Researcher: The site on this Roadblock/LAMTOR2 domain-containing protein from Verrucomicrobiota mixes exposed hydrophobic side chains with polar groups, so a binder has to cover the former without stranding the latter away from water. The starting design is a helical minibinder of 89 residues.

Target: MGQFPQLNQEDLDALDVAMSELLGKSEANVALLVEKAGYLIHQCGNQEAMDATTFATLGSNAYNAVQFMAQLVNEDNFTSLYQQGERYSTLIVNVDENALLVIVFPSHLTVGSMKYYAAPAARAIGERIQLASARAPGVGLDLADLDPADVQALFRKA

Starting binder: MSPEEERERRRLRREAIEISERVLEAMDEVRRESSGDDKAVVDAMEVAEAKVRLARRQAARNDIEGFRHAILLYQGALDLLEAVLLYLR

This is the structural model for those sequences.
């Protein structure tokens, strides 16, 4: 199936709460919720000079490649990708079969602390996505059929 | 749109079409070489197919930004598919 469910405003508000709490507790700069093919669903926070839509797509591309690498070594439980930089680091964690959570943070913060704060956020996001899916089973966003205007409404970029 | 922007749009449109053709060829090759019961290959194909669908939607905008995003999506799909083909061989 691989369909991301349609989200109403209550769903978007709940995602915003979960992601905003992650940022507040972890001191990360930005969190992006990304549909696994690369669509930016929601953003909290901001990273200077970052094109969040491009970053989300590149993050998805990288995550998919590394997930395939994991399968080559028979790792069935690949759940995160960590990119360490001198100034900024990025953590990408799996939310569920349809979504990724991408977090950009200052490199003086440890990946261990970031994983600690990301876990409850990923669970809360996953639960909300499940609620949206259960509300209208089999009715999801067909990304190929999205109207460009609808896509831009989903990407409320700051 | 300026004449310069229109030239860039046409260039990006050509690039998007060319890479899309490479992606579709790679997908067909994976289908021919795969038995259909390898989970890694099935999952990778599903991701590649989703990226193609998204890329087509972005290209349908028929503007510079849409073509740039489409090319990025197609490149991701192509890289994954080419890795799958190496794995199958």
């Amino acid at each position: 199936m691989g369909q991301f469910p349609q989200l109403n405003q209550e769903d978007l508000d709940a995602l915003d709460v979960a992601m905003s709490e992650l940022l507040g507790k972890s001191e990360a700069n930005v969190a992006l919720l990304v549909e696994k093919a690369g669509y930016l669903i929601h953003q909290c926070g901001n990273q200077e000079a970052m094109d969040a839509t491009t970053f989300a797509t590149l993050g998805s591309n990288a995550y998919n490649a590394v997930q395939f690498m994991a399968q080559l070594v028979n790792e069935d439980n690949f759940t995160s990708l960590y990119q360490q930089g001198e100034r900024y680091s990025t953590l990408i964690v799996n939310v569920d079969e349809n979504a990724l959570l991408v977090i950009v943070f200052p490199s003086h913060l440890t990946v261990g602390s970031m994983k600690y704060y990301a876990a409850p956020a990923a669970r809360a996001i996953g639960e909300r996505i499940q609620l949206a899916s259960a509300r209208a089973p089999g009715v999801g966003l067909d990304l190929a059929d999205l109207d460009p205007a609808d896509v831009q409404a989903l990407f409320r970029k700051a | 749109m300026s004449p310069e922007e229109e030239r860039e749009r046409r260039r990006l449109r050509r690039e998007a079409i060319e890479i899309s053709e490479r992606v579709l060829e790679a997908m067909d090759e994976v289908r021919r070489e795969s038995s259909g019961d390898d989970k890694a290959v099935v999952d990778a194909m599903e991701v590649a197919e989703a990226k193609v669908r998204l890329a087509r939607r972005q290209a349908a905008r028929n503007d510079i930004e849409g073509f740039r995003h489409a090319i990025l999506l197609y490149q991701g799909a192509l890289d994954l598919l080419e890795a799958v083909l190496l794995y199958l061989r």

Modeller: The structures and outcomes here are all model predictions, untested by experiment. Each variant is made from, and compared with, the best design so far, called the baseline.

Researcher: What happens with Lys51Thr, Arg57Met and Gly76His in the binder?

Modeller: Lys51 hydrogen-bonds to the target's Ser60, Asn61 and Ala37 backbone. Arg57 bonds to the target backbone at Asp145 and Leu146, and Gly76 grazes target Asn61. The variant ranks far lower. No reliable bound arrangement emerges, so lost hydrogen bonds are only a plausible explanation.

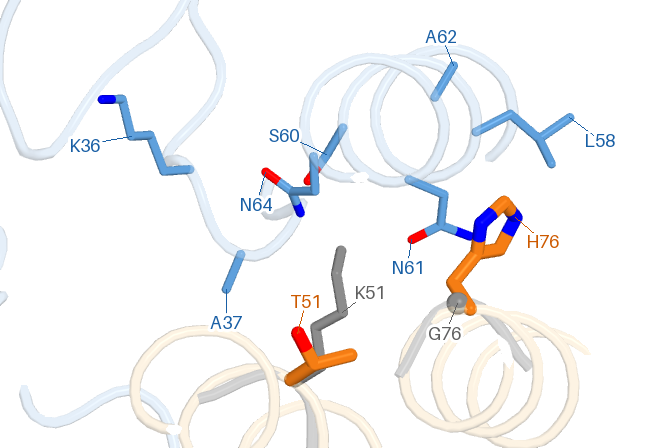
Lys51Thr and Gly76His, overlaid on the baseline pose near target Ala37, Ser60 and Asn61, with old side chains gray, new ones orange and target residues blue. Here and below, any dashes link polar atoms that lie close in one sampled model; some don't hold up in repeat predictions, and the text doesn't count them.

Researcher: And Glu15Arg, Leu54Phe and Ala77Leu?

Modeller: Only Leu54 has steady contacts, with target Ala37 and Tyr39. Predicted binding is weaker. Phenylalanine additionally reaches target Gly38 and Leu143, while binder Arg57 stops resting on target Asp145. Touching more residues need not mean fitting better.

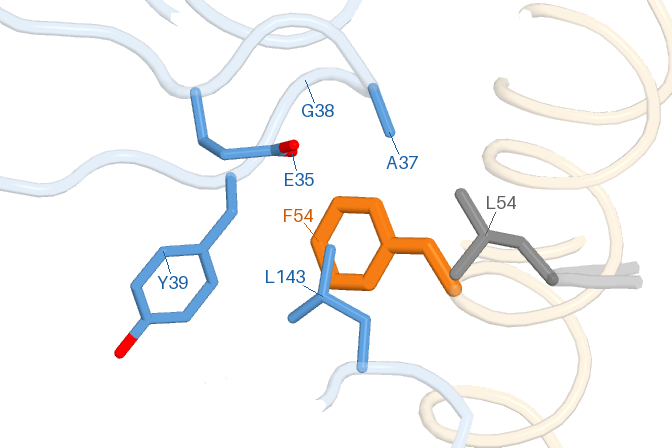
Leu54Phe beside target Ala37, Gly38, Tyr39 and Leu143.

Researcher: What about Leu54His with Gln58Leu?

Modeller: Leu54 lies against target Ala37 and Tyr39, and Gln58 brushes that tyrosine. The pair is computed to be unfavorable. His54 bonds to the target's Ala37 backbone while binder Lys51 loses its bond there, suggesting competition for one partner. Leu58 only skims target Asp147.

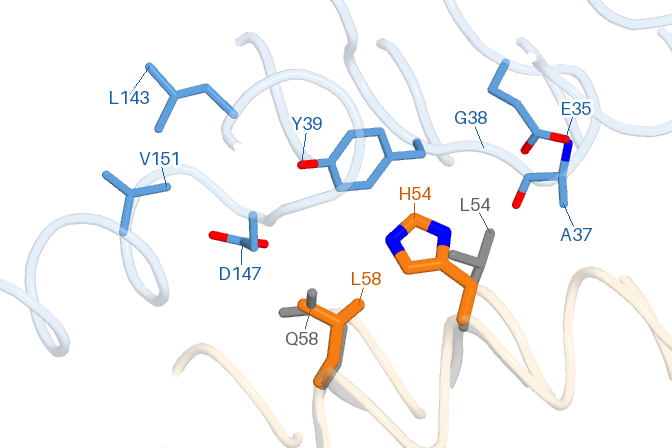
Leu54His and Gln58Leu near target Ala37, Tyr39 and Asp147.

Researcher: How do Gln58Met and Tyr74Phe fare?

Modeller: Gln58 lightly touches target Tyr39, and Tyr74 has no steady partner. The ranking is about the same, so the baseline stays. Met58 makes no lasting contact, and Phe74 meets target Phe155. Elsewhere, packing shifts from target Ala144 and Asp145 toward Leu146 and Phe155, perhaps an even trade.

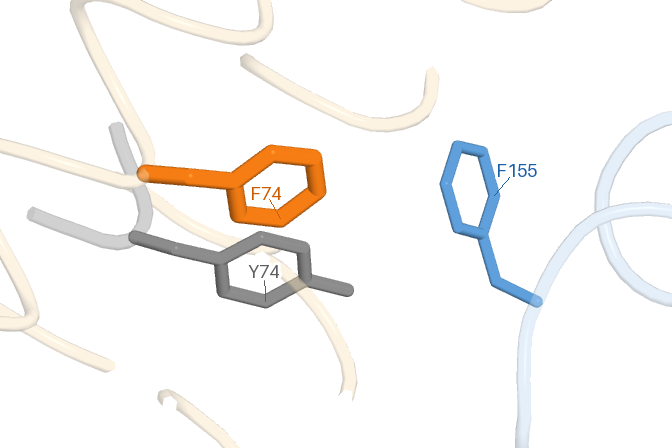
Tyr74Phe beside target Phe155.

Researcher: Suppose the substitutions are Ala50Ser, Leu54His and Arg61Ser.

Modeller: Ala50 grazes target Ala37, Leu54 covers target Ala37 and Tyr39, and Arg61 leans on target Pro148. This variant ranks lower. Ser50 makes only glancing contacts, His54 exchanges target Ala37 for Ala144, and Ser61 leaves the proline. Lost nonpolar packing may outweigh a new bond from binder Glu46 to the target's Met1 backbone.

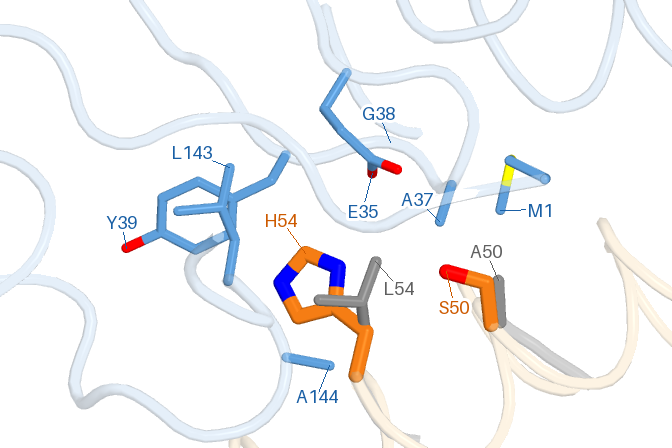
Leu54His and Ala50Ser near target Met1, Ala37, Tyr39 and Ala144.

Researcher: What do Ala40Asn and Leu54Met do?

Modeller: Ala40 sits against target Phe68 and Gln71, and Leu54 against target Ala37 and Tyr39. Predicted binding is weaker. Asn40 hydrogen-bonds to the glutamine but leaves the phenylalanine, and Met54 trades target Ala37 for Leu143. The new bond may not repay the packing surrendered.

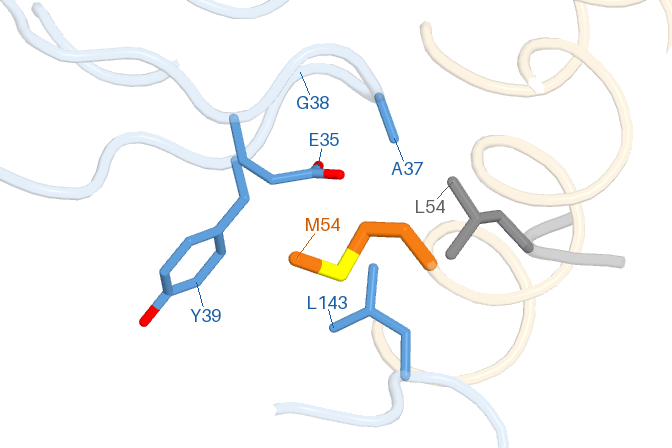
Leu54Met among target Ala37, Tyr39 and Leu143.

Researcher: And Leu54Met alongside Ala40Trp and Tyr87Phe?

Modeller: Ala40 and Leu54 start with those same partners, while Tyr87 covers target Phe68 and Leu72. The combination is computed to be unfavorable. Trp40 and Met54 keep their positions' contacts, but Phe87 loses target Leu72. Binder Val47 and Leu80 also come away from target Asn64 and Phe68 respectively, so the helices may seat less snugly.

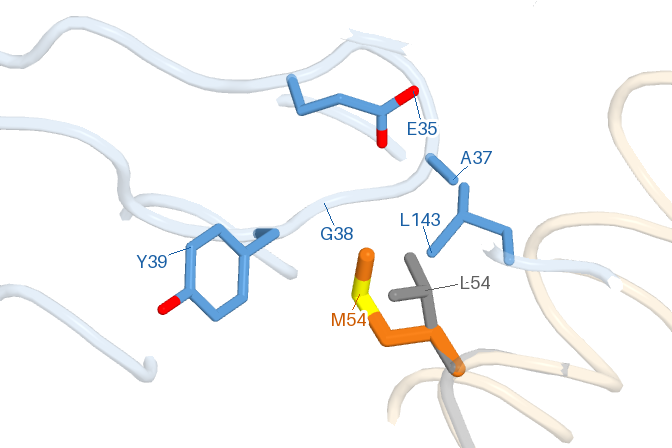
Leu54Met near target Ala37 and Tyr39, with the old binder overlaid on the new pose.

Researcher: What comes of Asp43Glu, Lys51Asp and Tyr87Ile?

Modeller: Asp43 skims target Gln71, Lys51 bonds to target Ala37, Ser60 and Asn61, and Tyr87 lies on target Phe68 and Leu72. Predicted binding is far weaker, with no dependable pose. Aspartate, like threonine, lacks lysine's reach and positive charge, which could explain both results, though neither substitution occurs alone.

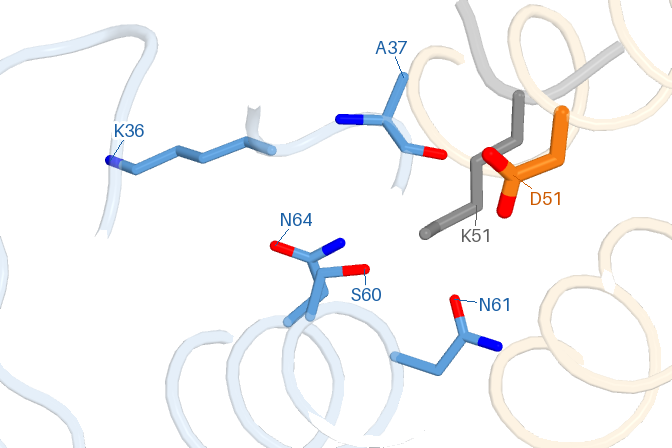
Lys51Asp near target Ala37, Ser60 and Asn61.

Researcher: How about Val47Met with Arg57Trp?

Modeller: Val47 touches target Asn64, and Arg57 bonds to the target backbone at Asp145 and Leu146. This variant ranks higher and becomes the baseline. Met47 keeps target Asn64 and extends to Lys36 and Ala37, while Trp57 replaces the backbone bonds with packing against target Leu143 and Leu146. Binder His69 gains a bond to target Thr54, although binder Ala40 and Leu72 lose some packing. Broader nonpolar coverage by either new residue may be responsible.

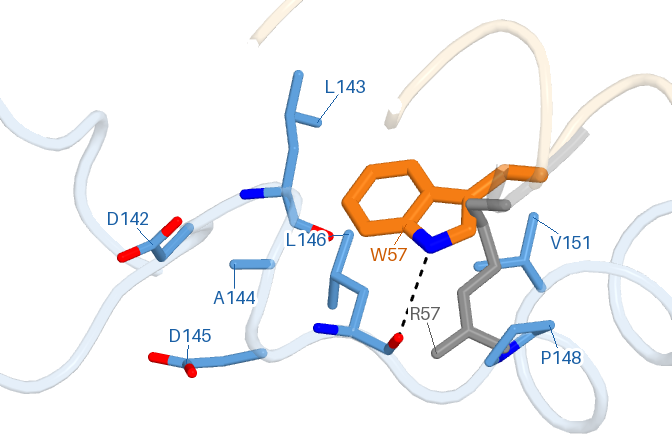
Arg57Trp beside target Leu143, Asp145 and Leu146.

Researcher: What follows from Leu54Met, Ala83Phe and Val84Trp?

Modeller: Leu54 now contacts target Ala37, Gly38, Tyr39 and Leu143, while Ala83 and Val84 both meet target Phe68. The set is computed to be strongly unfavorable. Met54 keeps only the tyrosine and adds target Glu35. Phe83 stays on target Phe68, but Trp84 hardly reaches it and binder Leu80 loses it, with binder Leu88 moving in. The large rings probably disturb a fit suited to smaller side chains.

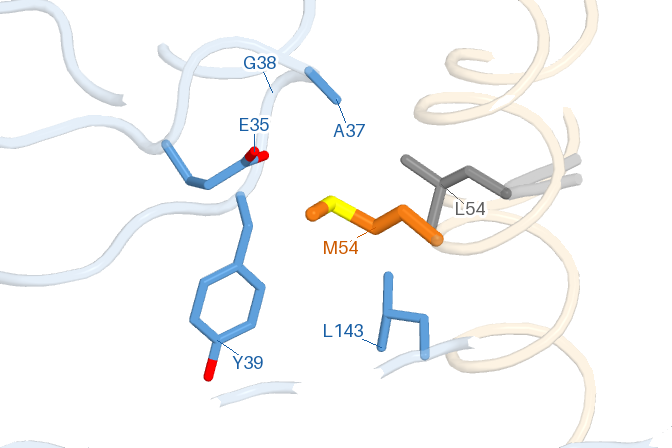
Leu54Met near target Glu35, Ala37 and Tyr39.

Researcher: And Ala40Leu, Arg61Phe and Gly76Asn?

Modeller: In this baseline Ala40 touches target Gln71, Arg61 has no steady partner, and Gly76 grazes target Asn61. The variant ranks far lower. Leu40 adds target Phe68, Phe61 finds target Gln152, and Asn76 bonds to target Asn61, which loses its bond to the binder's Leu72 backbone. Glycine may allow a close approach that a side chain obstructs, consistent with the earlier histidine variant at 76.

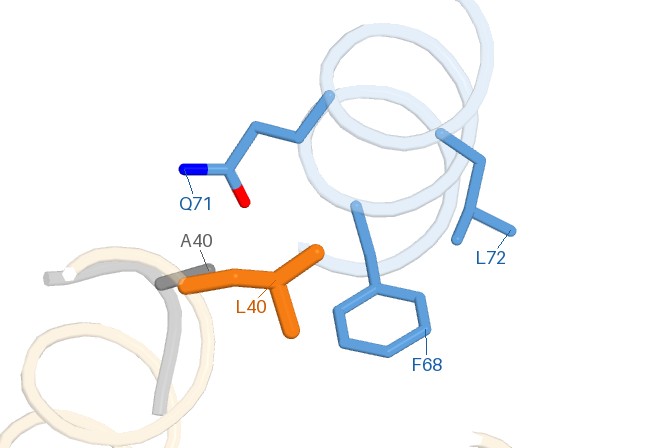
Ala40Leu beside target Phe68, Gln71 and Leu72.

Researcher: What happens with Trp57Arg, Leu73Val and Leu86Met?

Modeller: Trp57 rests on target Leu143 and Leu146, Leu73 on target Thr57, and Leu86 has no steady contact. Predicted binding is stronger, and all three carry forward. The restored Arg57 touches target Leu146, Val73 keeps the threonine, and Met86 remains unengaged. Binder His69 switches its bond from target Thr54 to the Gly38 backbone, binder Asp43 bonds to target Gln71, and binder Ala40 regains target Phe68. The smaller valine might let the helices settle, but its effect is not isolated.

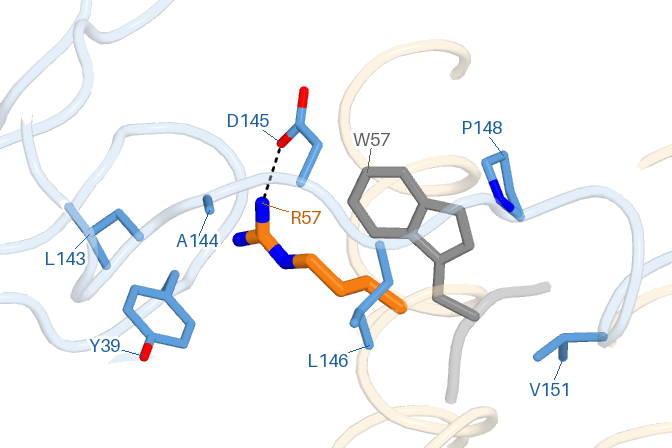
Trp57Arg near target Leu143 and Leu146.

Researcher: What about Leu24Glu and Arg32Ala?

Modeller: Both positions lie in the binder's first helix without steady target contact. Predicted binding is essentially unchanged, and the baseline is kept. The replacements do not engage the target either, which probably explains the indifference.

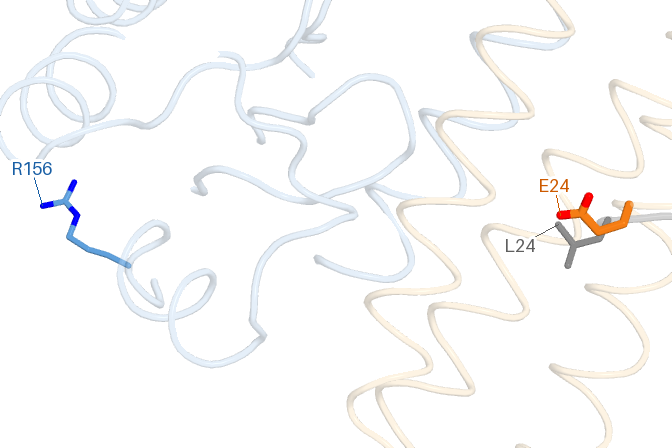
Leu24Glu with target Arg156.

Researcher: How do Ala40Asp and Ala50Leu fare?

Modeller: Ala40 meets target Phe68 and Gln71, while Ala50 brushes target Met1 and Ala37. The pair ranks lower. Leu50 settles against the methionine, but Asp40 leaves the phenylalanine, which binder Ala44 now touches. The bonds from binder Asp43 to target Gln71 and binder His69 to target Gly38 disappear. Every larger residue tried at 40, polar or not, accompanies a setback, so size may matter more than charge.

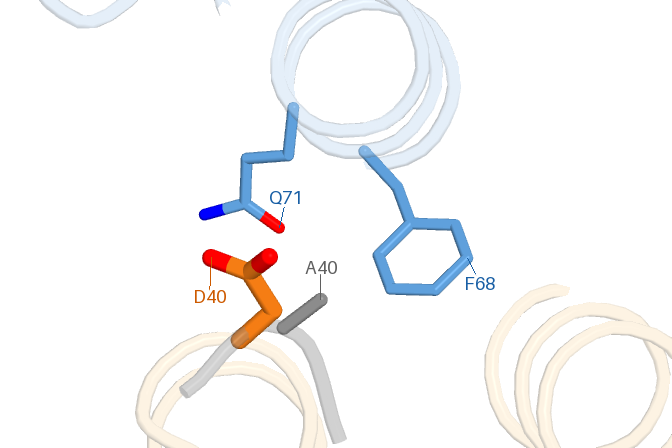
Ala40Asp beside target Phe68 and Gln71.

Researcher: Suppose Ile17Glu, Leu54His and His69Lys come together.

Modeller: Ile17 touches target Phe155, and Leu54 spans target Ala37 to Tyr39. His69 rests on target Thr53 and bonds to target Thr57 and the Gly38 backbone. Predicted binding is much weaker. Glu17 disengages, while His54 keeps the same neighbors. Lys69 forms a salt bridge with target Asp51 and bonds to target Thr53 and Thr54, abandoning histidine's bonds, and binder Lys51 loses a bond to target Asn64. A salt bridge pays a price for shedding water and may not offset these losses.

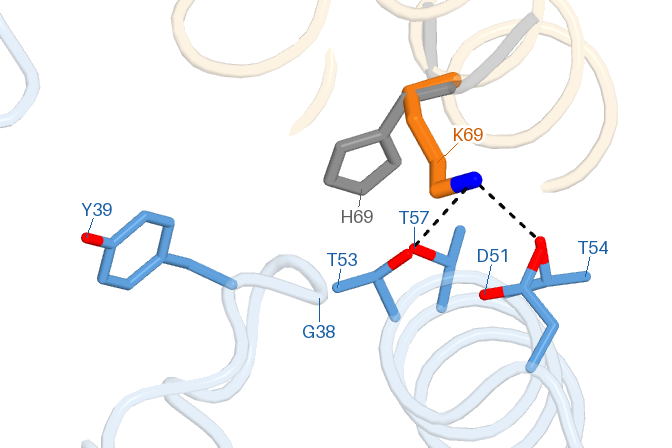
His69Lys among target Gly38, Asp51, Thr53, Thr54 and Thr57.

Researcher: What do Glu25Arg and Tyr74Trp do?

Modeller: Neither original residue has a lasting target contact. The variant ranks about level and is not adopted. Arg25 stays unengaged, and Trp74 reaches target Phe155, as phenylalanine does at this position. That contact seems to add little.

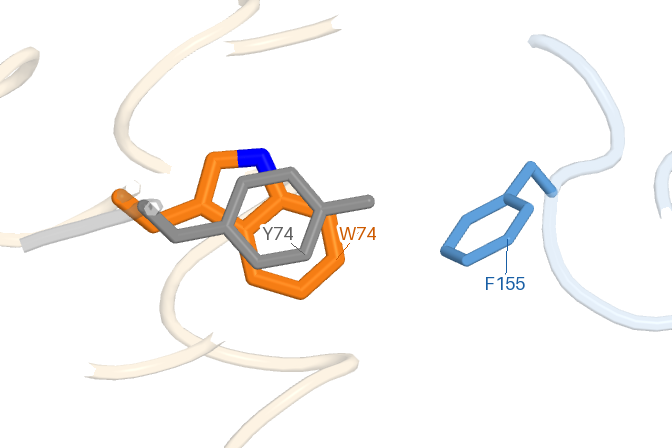
Tyr74Trp beside target Phe155.

Researcher: And Asp43Asn with Met47Leu?

Modeller: Asp43 hydrogen-bonds to target Gln71, and Met47 lies against target Lys36 and Asn64. The pair is computed to be unfavorable. Asn43 loses its partner, Leu47 retains only target Asn64, and binder His69 loses its bond to target Gly38. Both substitutions look conservative, but an amide accepts hydrogen bonds less strongly than a carboxylate, and leucine is shorter than methionine. Either difference could matter.

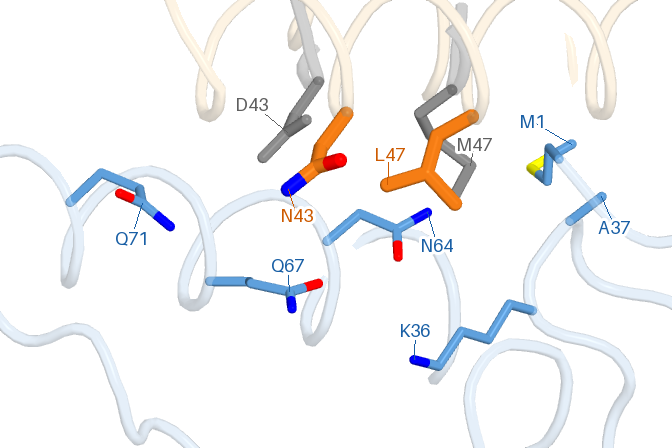
Met47Leu and Asp43Asn near target Lys36, Asn64 and Gln71.

Researcher: Which design is best overall?

Modeller: The one carrying Val47Met, Leu73Val and Leu86Met, with position 57 back at arginine. It ranks far higher than the start, and its interface is predicted with confidence.

Final binder: MSPEEERERRRLRREAIEISERVLEAMDEVRRESSGDDKAVVDAMEMAEAKVRLARRQAARNDIEGFRHAILVYQGALDLLEAVLMYLR

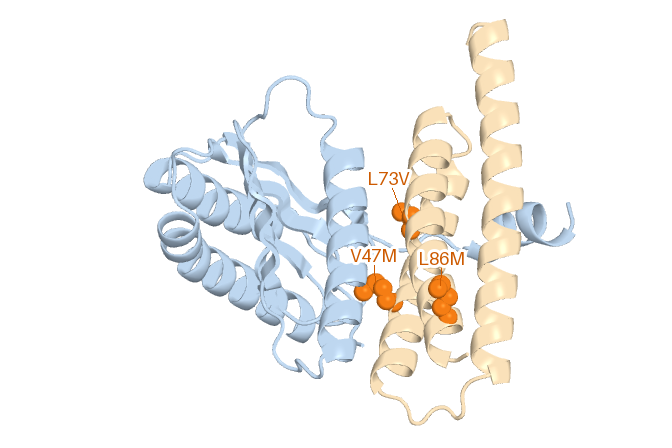
The whole final complex, with the target pale blue, the binder pale orange and side chains that differ from the start as orange spheres.

Researcher: What does this target want from a binder?

Modeller: The predictions favor a polar center flanked by close packing, carried mainly by the binder's second and third helices. Because substitutions come in groups, individual preferences remain inferences.

At the center, binder Lys51 supplies a long, positive donor for the target's Ala37 backbone, Ser60, Asn61 and Asn64. Binder His69 bonds to target Gly38 and Thr57, beside a compact binder Val73. Glycine at 76 appears to leave room for the binder's Leu72 backbone to bond to target Asn61.

Along the target loop and strand from Lys36 to Tyr39, the favored binder residues are a long, flexible methionine at 47 and a branched leucine at 54. Binder Arg57 rests on target Leu146. Target Phe68 is surrounded by binder Ala40, Leu80, Ala83, Val84 and Tyr87, mostly small or medium aliphatic side chains, and binder Asp43 offers a carboxylate to target Gln71.

The predictions argue against shortening Lys51, enlarging positions 40 or 76, putting large rings at 83 and 84, or replacing Leu54 with phenylalanine, histidine or methionine. They favor preserving the existing fit, since an added contact often comes with the loss of another elsewhere.